Student: A phenylalanine sits on a helix in the middle of this site, with charged residues around it. The target is an archaeal RelE/ParE family toxin from a type II toxin-antitoxin system, and the binder is an antibody Fv.

Target: MTFTVTLASQPRKFIKKLSEPNLARVFKKLDALSSNPLPKGAKIVEGRREKTYRVRAGDIRILYTVFWEEKVVLISIIDRRPTAYR

Starting design: VH: EVQLQQPGPVLVKPGPSVKISCKASGFSSSIVFYHWVKQSHGKSLEWIGLVVSELDLTYYNQQFKGKATLTVDTSSSTAYMDLNSLTSEDSAVYYCTRSTIGSPDMDVWGTGTTVTVSS VL: QIVLTQSPALMAASPGEKVTITCSVSSSVDDEDLHWYQQKSETSPKPWIYGTSNLASGVPVRFSGSGSGTSYSLTISSMEAEDAATYYCQQGDIFNVTFGGGTKLEIK

Folding the sequences together gives this model.
Amino acid sequence: MTFTVTLASQPRKFIKKLSEPNLARVFKKLDALSSNPLPKGAKIVEGRREKTYRVRAGDIRILYTVFWEEKVVLISIIDRRPTAYR
Amino acid sequence: EVQLQQPGPVLVKPGPSVKISCKASGFSSSIVFYHWVKQSHGKSLEWIGLVVSELDLTYYNQQFKGKATLTVDTSSSTAYMDLNSLTSEDSAVYYCTRSTIGSPDMDVWGTGTTVTVSS
Amino acid sequence: QIVLTQSPALMAASPGEKVTITCSVSSSVDDEDLHWYQQKSETSPKPWIYGTSNLASGVPVRFSGSGSGTSYSLTISSMEAEDAATYYCQQGDIFNVTFGGGTKLEIK
Repeated sequence: MTFTVTLASQPRKFIKKLSEPNLARVFKKLDALSSNPLPKGAKIVEGRREKTYRVRAGDIRILYTVFWEEKVVLISIIDRRPTAYR
Repeated sequence: EVQLQQPGPVLVKPGPSVKISCKASGFSSSIVFYHWVKQSHGKSLEWIGLVVSELDLTYYNQQFKGKATLTVDTSSSTAYMDLNSLTSEDSAVYYCTRSTIGSPDMDVWGTGTTVTVSS
Repeated sequence: QIVLTQSPALMAASPGEKVTITCSVSSSVDDEDLHWYQQKSETSPKPWIYGTSNLASGVPVRFSGSGSGTSYSLTISSMEAEDAATYYCQQGDIFNVTFGGGTKLEIK
């Protein structure tokens, strides 16, 4: 069963700045989410309006929401350090 | 169903360039990697490079830098390959193919375009 | 630069025979990045096996794939006439794609 992975505006911009090794690492993680949106190491991110999960590709973290009925994984943030709740 | 449509055979003279189109239909909203592959007679498949739809990223096999230029028009779902400075060594079948997030193999292949550079 | 060496380059098999085609990789790769394609004459390659062992849609269950590291194989448990084709292995994440030289499989 395969989920469609989509990227919001911030992840699209962030990806363009990555070196090839880091970009490959991110894409491999996104491919894994397409197969299983709740892998080992996925954690719930507190304090967000939508139910948001977090995984890591090395020192890069990826925040996403899963739309189970539509079989979509929406990537909302990709960055190198935690986004603080403020 | 996703399909990749390429033009039929082309016969060109040495020296100028040729532009080959690859029109996708059945488009999904996933990020698409459009790859180009050369197959010479009696030889295996050679990867030329890729262009990533909607991200404006292009990567080349080093052997094809300066020979091939890859572009994509996201609004028409059409990828393009320009081959310049044509010689008889460029005579081959050229395929466009795709991979996506979730399908990392080349899961859809174009029909191929035979380029013949006249001697 | 990762080189894929397929063996044998050419073989024939009778109906019902077990066939094994190998793909040797010059440096270890992730098995999820190793794929196989079938090409019949005058047609485009078709996806056949992806991520070492997963059959593409419509591929008969007599086909299987296995391997890890530097050694991979495609196996046909019982050869059928429609299996005569050229088979290519391919490795690579998005940016460093290479193909094997192909194995031409003929029916006896």

How do they meet?

Tutor: That phenylalanine is target F27, with each chain numbered sequentially rather than by an antibody scheme. VH F33, VH I101 and VL I94 lie against it. Nearby, VH E54 forms a salt bridge with target R12, and VL D30 and D33 pair with target K28. These structures, like every gain, loss or tie we discuss, are computed rather than measured.

Student: What do VH I31A and P104N do?

Tutor: Predicted binding is about the same, so the starting design remains the parent, the best so far and the base for new changes. Position 31 only grazes the target either way. Target D31 loses its contacts with VH P104 and G102 but gains a hydrogen bond from VH T100. VL D30 loses its salt bridge, while VL I94 adds packing against target A24 and K28. These exchanges may cancel out.

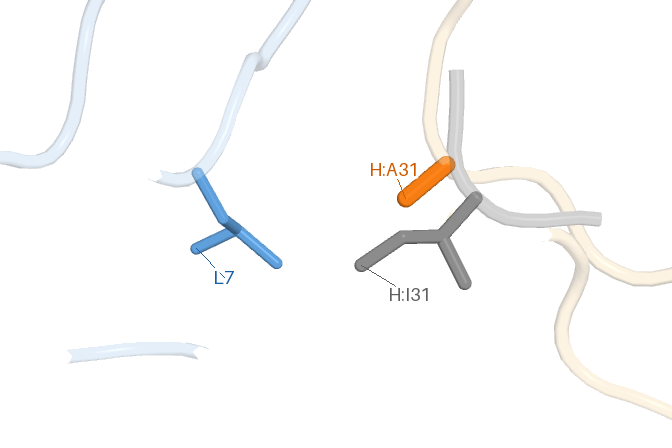
VH I31A near target L7, with the old side chain gray, the new one orange and target residues blue. In every panel, a dashed line is a polar contact in that particular model; some don't hold up in repeat predictions, and the text doesn't count them.

Student: How about VH I101L and G102A with VL D30E?

Tutor: They are predicted to impair binding greatly. In the parent, VH I101 nestles against target V5, F27 and L30, the VH G102 backbone hydrogen-bonds to target D31, and VL D30 pairs with target K28. This candidate cannot be placed reliably. CDR-H3 may need an exact shape, but no single change can be blamed.

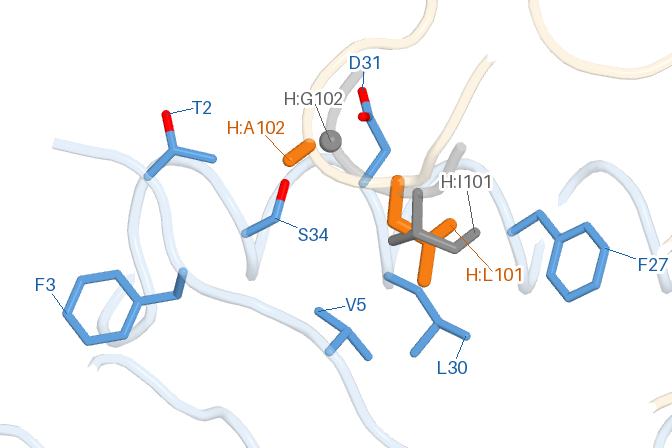
VH I101L and G102A with target V5, F27, L30 and D31.

Student: And VH S29P and D56E with VL I94L?

Tutor: This candidate is predicted to improve binding and becomes the parent. VH S29 and D56 only brushed target T6 and K16, and their replacements make no lasting contact. VL L94 rests on target F27, as the isoleucine did. Proline might stiffen CDR-H1, but the contacts don't explain the gain.

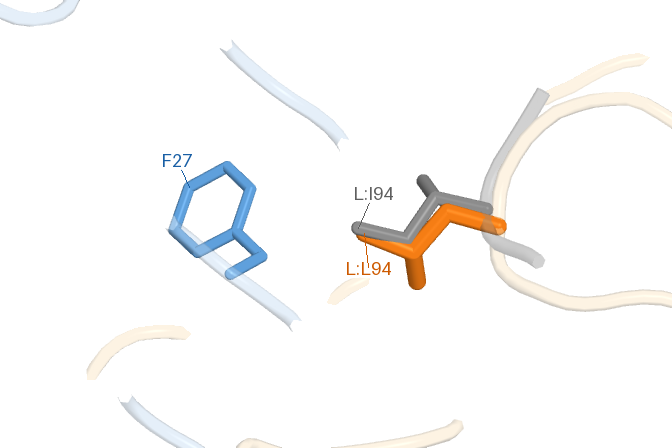
VL I94L beside target F27.

Student: What happens with VH I31W and I101L plus VL F95V?

Tutor: Binding is predicted to be severely impaired, and no trustworthy pose emerges. All three positions make nonpolar contacts in the parent: VH I31 with target L7, VH I101 with the patch around target F27, and VL F95 with target L23 and A24. The replacements are hydrophobic too, which suggests that size and shape matter here.

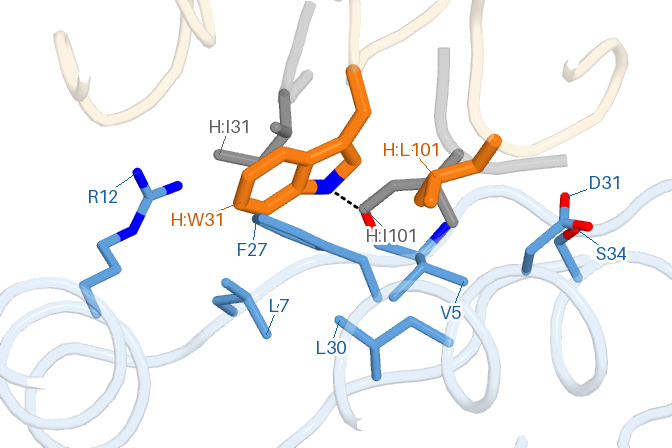
VH I101L and I31W with target V5, L7, F27 and L30.

Student: What about VH Y59D with VL D30L, D33L and F95L?

Tutor: The prediction is a large impairment of binding, with the pose left uncertain. Leucines cannot replace the salt bridges from the VL aspartates to target K28. VH Y59 and VL F95 also give up rings that covered target E20, L23 and A24, and an aspartate near that glutamate could be repelled.

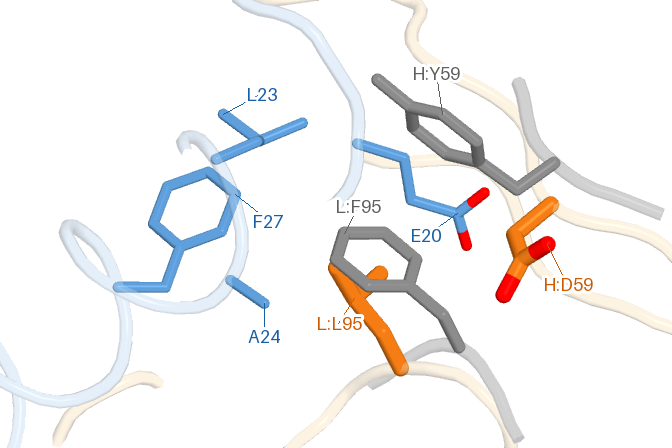
VL F95L and VH Y59D with target E20, L23 and A24.

Student: How do VH L55I, I101A and P104G fare?

Tutor: They are predicted to impair binding sharply. VH A101 merely skims target F27 and D31, while VH I55 keeps target R12 but loses K16. VH G104 gives up a faint contact. The pose shifts, and other contacts go, including the VL D30 salt bridge. Alanine is plausibly too small for the patch that isoleucine covered, though its effect isn't isolated.

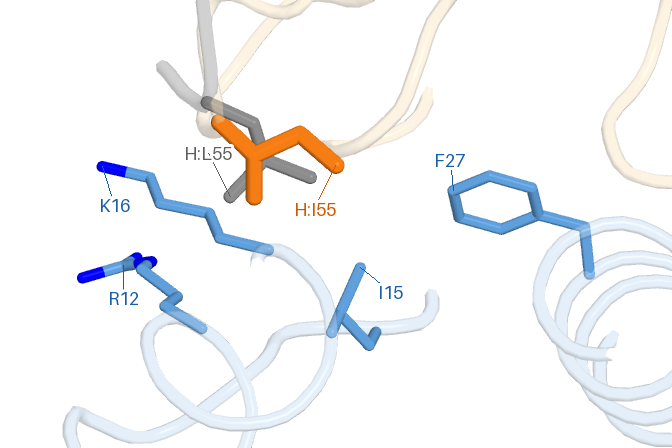
VH L55I with target R12, I15, K16 and F27.

Student: Suppose the changes are VH E54F, L55K and I101K?

Tutor: That set is predicted to impair binding, and the antibody docks differently. VH position 54 trades its salt bridge with target R12 for packing against target E20 and A24. VH K55 lands near the like charge of target K28, and VH K101 hydrogen-bonds to the backbone of target L18. Lysines probably suit neither the basic nor the hydrophobic surface these positions originally faced.

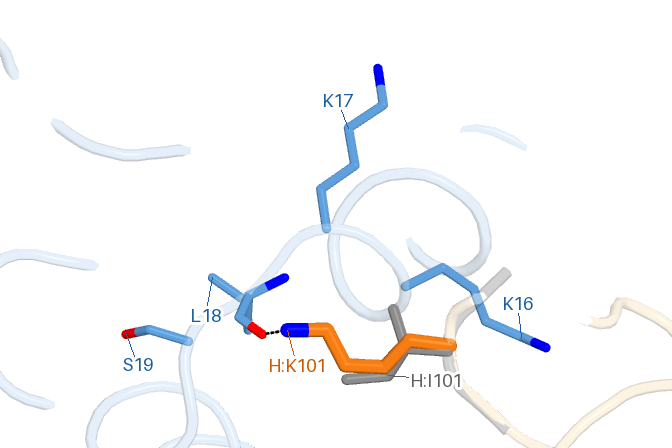
VH I101K near target K16, K17, L18 and S19, with the old binder laid onto the new pose.

Student: And VH L55D with L57F?

Tutor: Predicted binding is heavily impaired, with no dependable pose. In the parent, VH L55 lies along target R12 and K16, and VH L57 along that same lysine. An acid might seem a natural partner, but arginine and lysine also have long hydrocarbon stems. Aspartate may sacrifice packing against them, or phenylalanine may crowd the site.

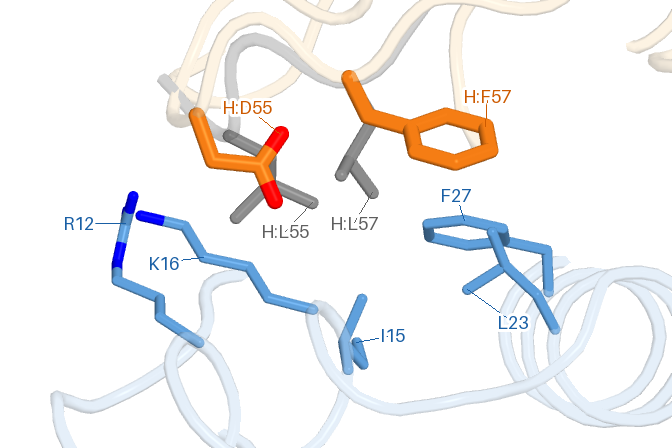
VH L57F and L55D near target R12, I15 and K16, with the candidate laid onto the parent's pose.

Student: What comes of VH P104G with VL D33N, L94I and F95S?

Tutor: Together they are predicted to impair binding greatly. VL S95 hydrogen-bonds to target E20, and VL I94 spreads across target L23, A24 and F27. But the pose shifts, and target K28 loses its salt bridges to VL positions 30 and 33. CDR-H3 also loses its packing on target V5 and its backbone bond to target D31. Those losses appear to outweigh the new contacts.

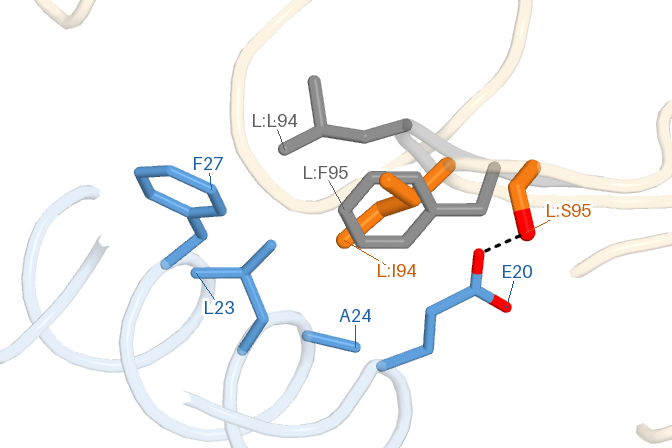
VL L94I and F95S with target E20, L23, A24 and F27.

Student: How about VH E54M, L55Y, L57E and I101S?

Tutor: A steep impairment of binding is predicted, and the new contacts can't be assigned. Methionine cannot keep the salt bridge to target R12, both leucines along target K16 are replaced, and serine offers little to target V5, F27 and L30. Any of these could contribute.

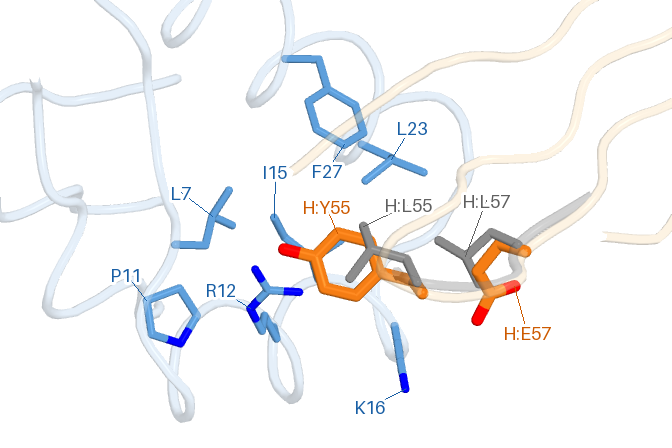
VH L55Y and L57E near target R12, I15 and K16, with the candidate laid onto the parent's pose.

Student: What about just VH E54Q and E56G?

Tutor: The pair is predicted to impair binding severely, leaving no reliable pose. Glutamine removes the charge that paired with target R12. VH E56 has no stable contact, but glycine there removes another negative charge and may loosen CDR-H2. This candidate can't separate those effects.

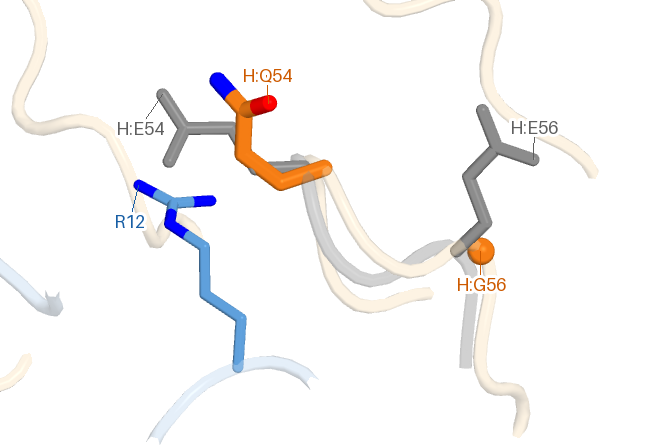
VH E54Q and E56G near target R12, with the candidate laid onto the parent's pose.

Student: And VL D30S with F95S?

Tutor: These are predicted to improve binding, and both pass into the new parent. VL S95 exchanges packing on target L23 and A24 for side-chain and backbone hydrogen bonds to target E20, while VL L94 gains contact with target E20 and L23. VL S30 hardly reaches target K28, but VL D93 takes up a salt bridge there and VL D33 is retained. The earlier candidate with VL F95S lost its bridges to that lysine, which may explain the difference.

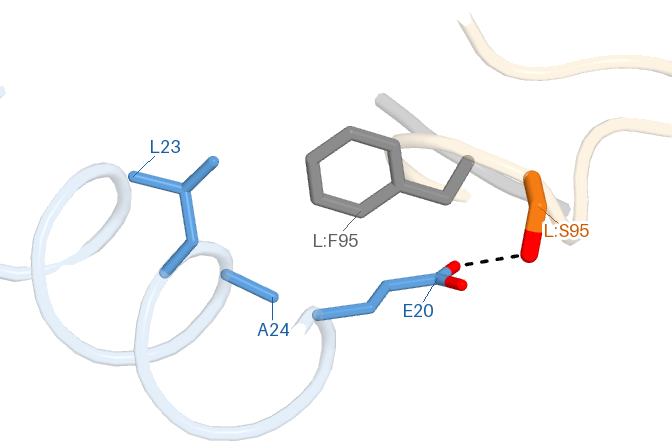
VL F95S with target E20, L23 and A24.

Student: What do VH S28T, S30P, E54Q and L55V give?

Tutor: Binding is predicted to improve, so this becomes the parent. VH P30 settles against target T4 and T6, where serine only grazed V5. VH Q54 gives up the salt bridge but still lies against target R12, and it hydrogen-bonds to target T6 and the L7 backbone. VH V55 contacts target R12 and I15 in place of R12, K16 and F27, while VH T28 makes no lasting contact.

A closer fit to the target's strand may be the reason, since glutamine's amide can both donate and accept hydrogen bonds. VH E54Q fared badly alongside E56G, however, so its value may depend on its neighbors.

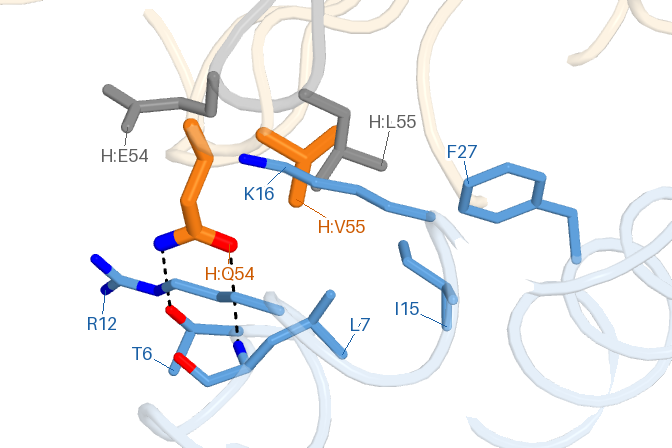
VH L55V and E54Q with target T6, L7, R12 and I15.

Student: What follows from VH I31V, Q54L and I101P with VL S95V?

Tutor: They are predicted to impair binding greatly. The pose shifts, with VH P101 against target K28 and D31 instead of the hydrophobic patch, and VH V31 on target D31 instead of L7. VH L54 touches target V5 but lacks glutamine's hydrogen bonds, and VH P30 leaves the strand. VL V95 still bonds to target E20 through the backbone, apparently without making up for the rest.

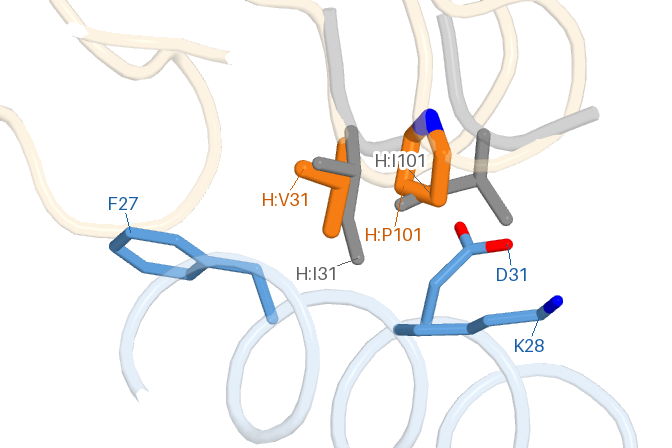
VH I101P and I31V near target F27, K28 and D31, with the old binder laid onto the new pose.

Student: And VH F33L, T100D and I101V with VL L94K?

Tutor: Predicted binding is badly impaired, and the pose is unresolved. VH F33, VH I101 and VL L94 all surround target F27 in the parent, so shrinking two and charging the third may dismantle that enclosure. VH D100 could also repel target D31, which the threonine lightly touched.

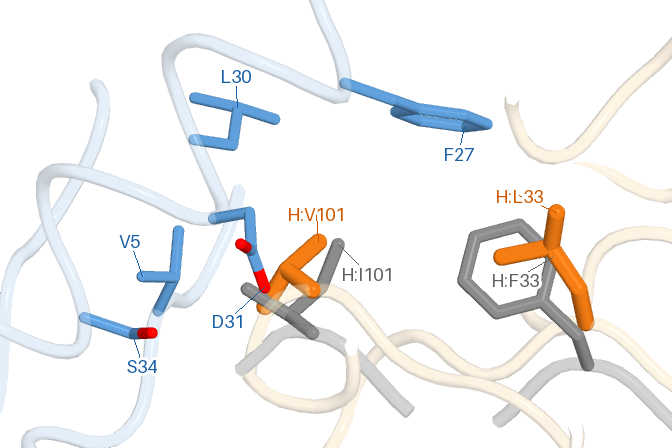
VH I101V and F33L with target V5, F27, L30 and D31.

Student: Which design is best overall?

Tutor: The one carrying VH S28T, S29P, S30P, E54Q, L55V and D56E with VL D30S, I94L and F95S. It is predicted to bind far better than the start, and its interface is modelled with confidence.

Final design: VH: EVQLQQPGPVLVKPGPSVKISCKASGFTPPIVFYHWVKQSHGKSLEWIGLVVSQVELTYYNQQFKGKATLTVDTSSSTAYMDLNSLTSEDSAVYYCTRSTIGSPDMDVWGTGTTVTVSS VL: QIVLTQSPALMAASPGEKVTITCSVSSSVSDEDLHWYQQKSETSPKPWIYGTSNLASGVPVRFSGSGSGTSYSLTISSMEAEDAATYYCQQGDLSNVTFGGGTKLEIK

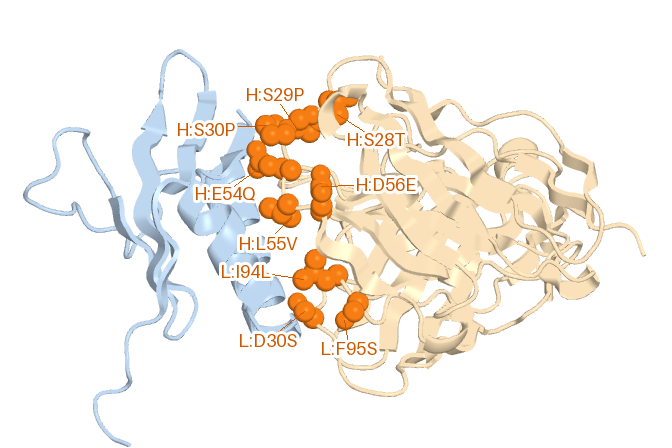
The final complex, with the target pale blue, the binder pale orange and side chains that differ from the start as orange spheres.

Student: So what does this target want from a binder?

Tutor: The predictions favor a hydrophobic enclosure for target F27, built from VH F33, VH I101 and VL L94. Every candidate replacing VH I101 fares worse, though always with other changes. Along the same helical face, they favor a backbone bond from VH G102 to target D31, an acid such as VL D33 at target K28, and a small hydrogen-bonding residue, VL S95, joining VH Y59 at target E20.

On the target's strand, they favor compact packing from VH P30 and I31, with the amide of VH Q54 supplying hydrogen bonds. Target R12, I15 and K16 appear to suit aliphatic side chains at VH 55 and 57. The predictions argue against combinations that put charges at those two positions, shrink or charge the residues around target F27, or leave target K28 without an acidic partner.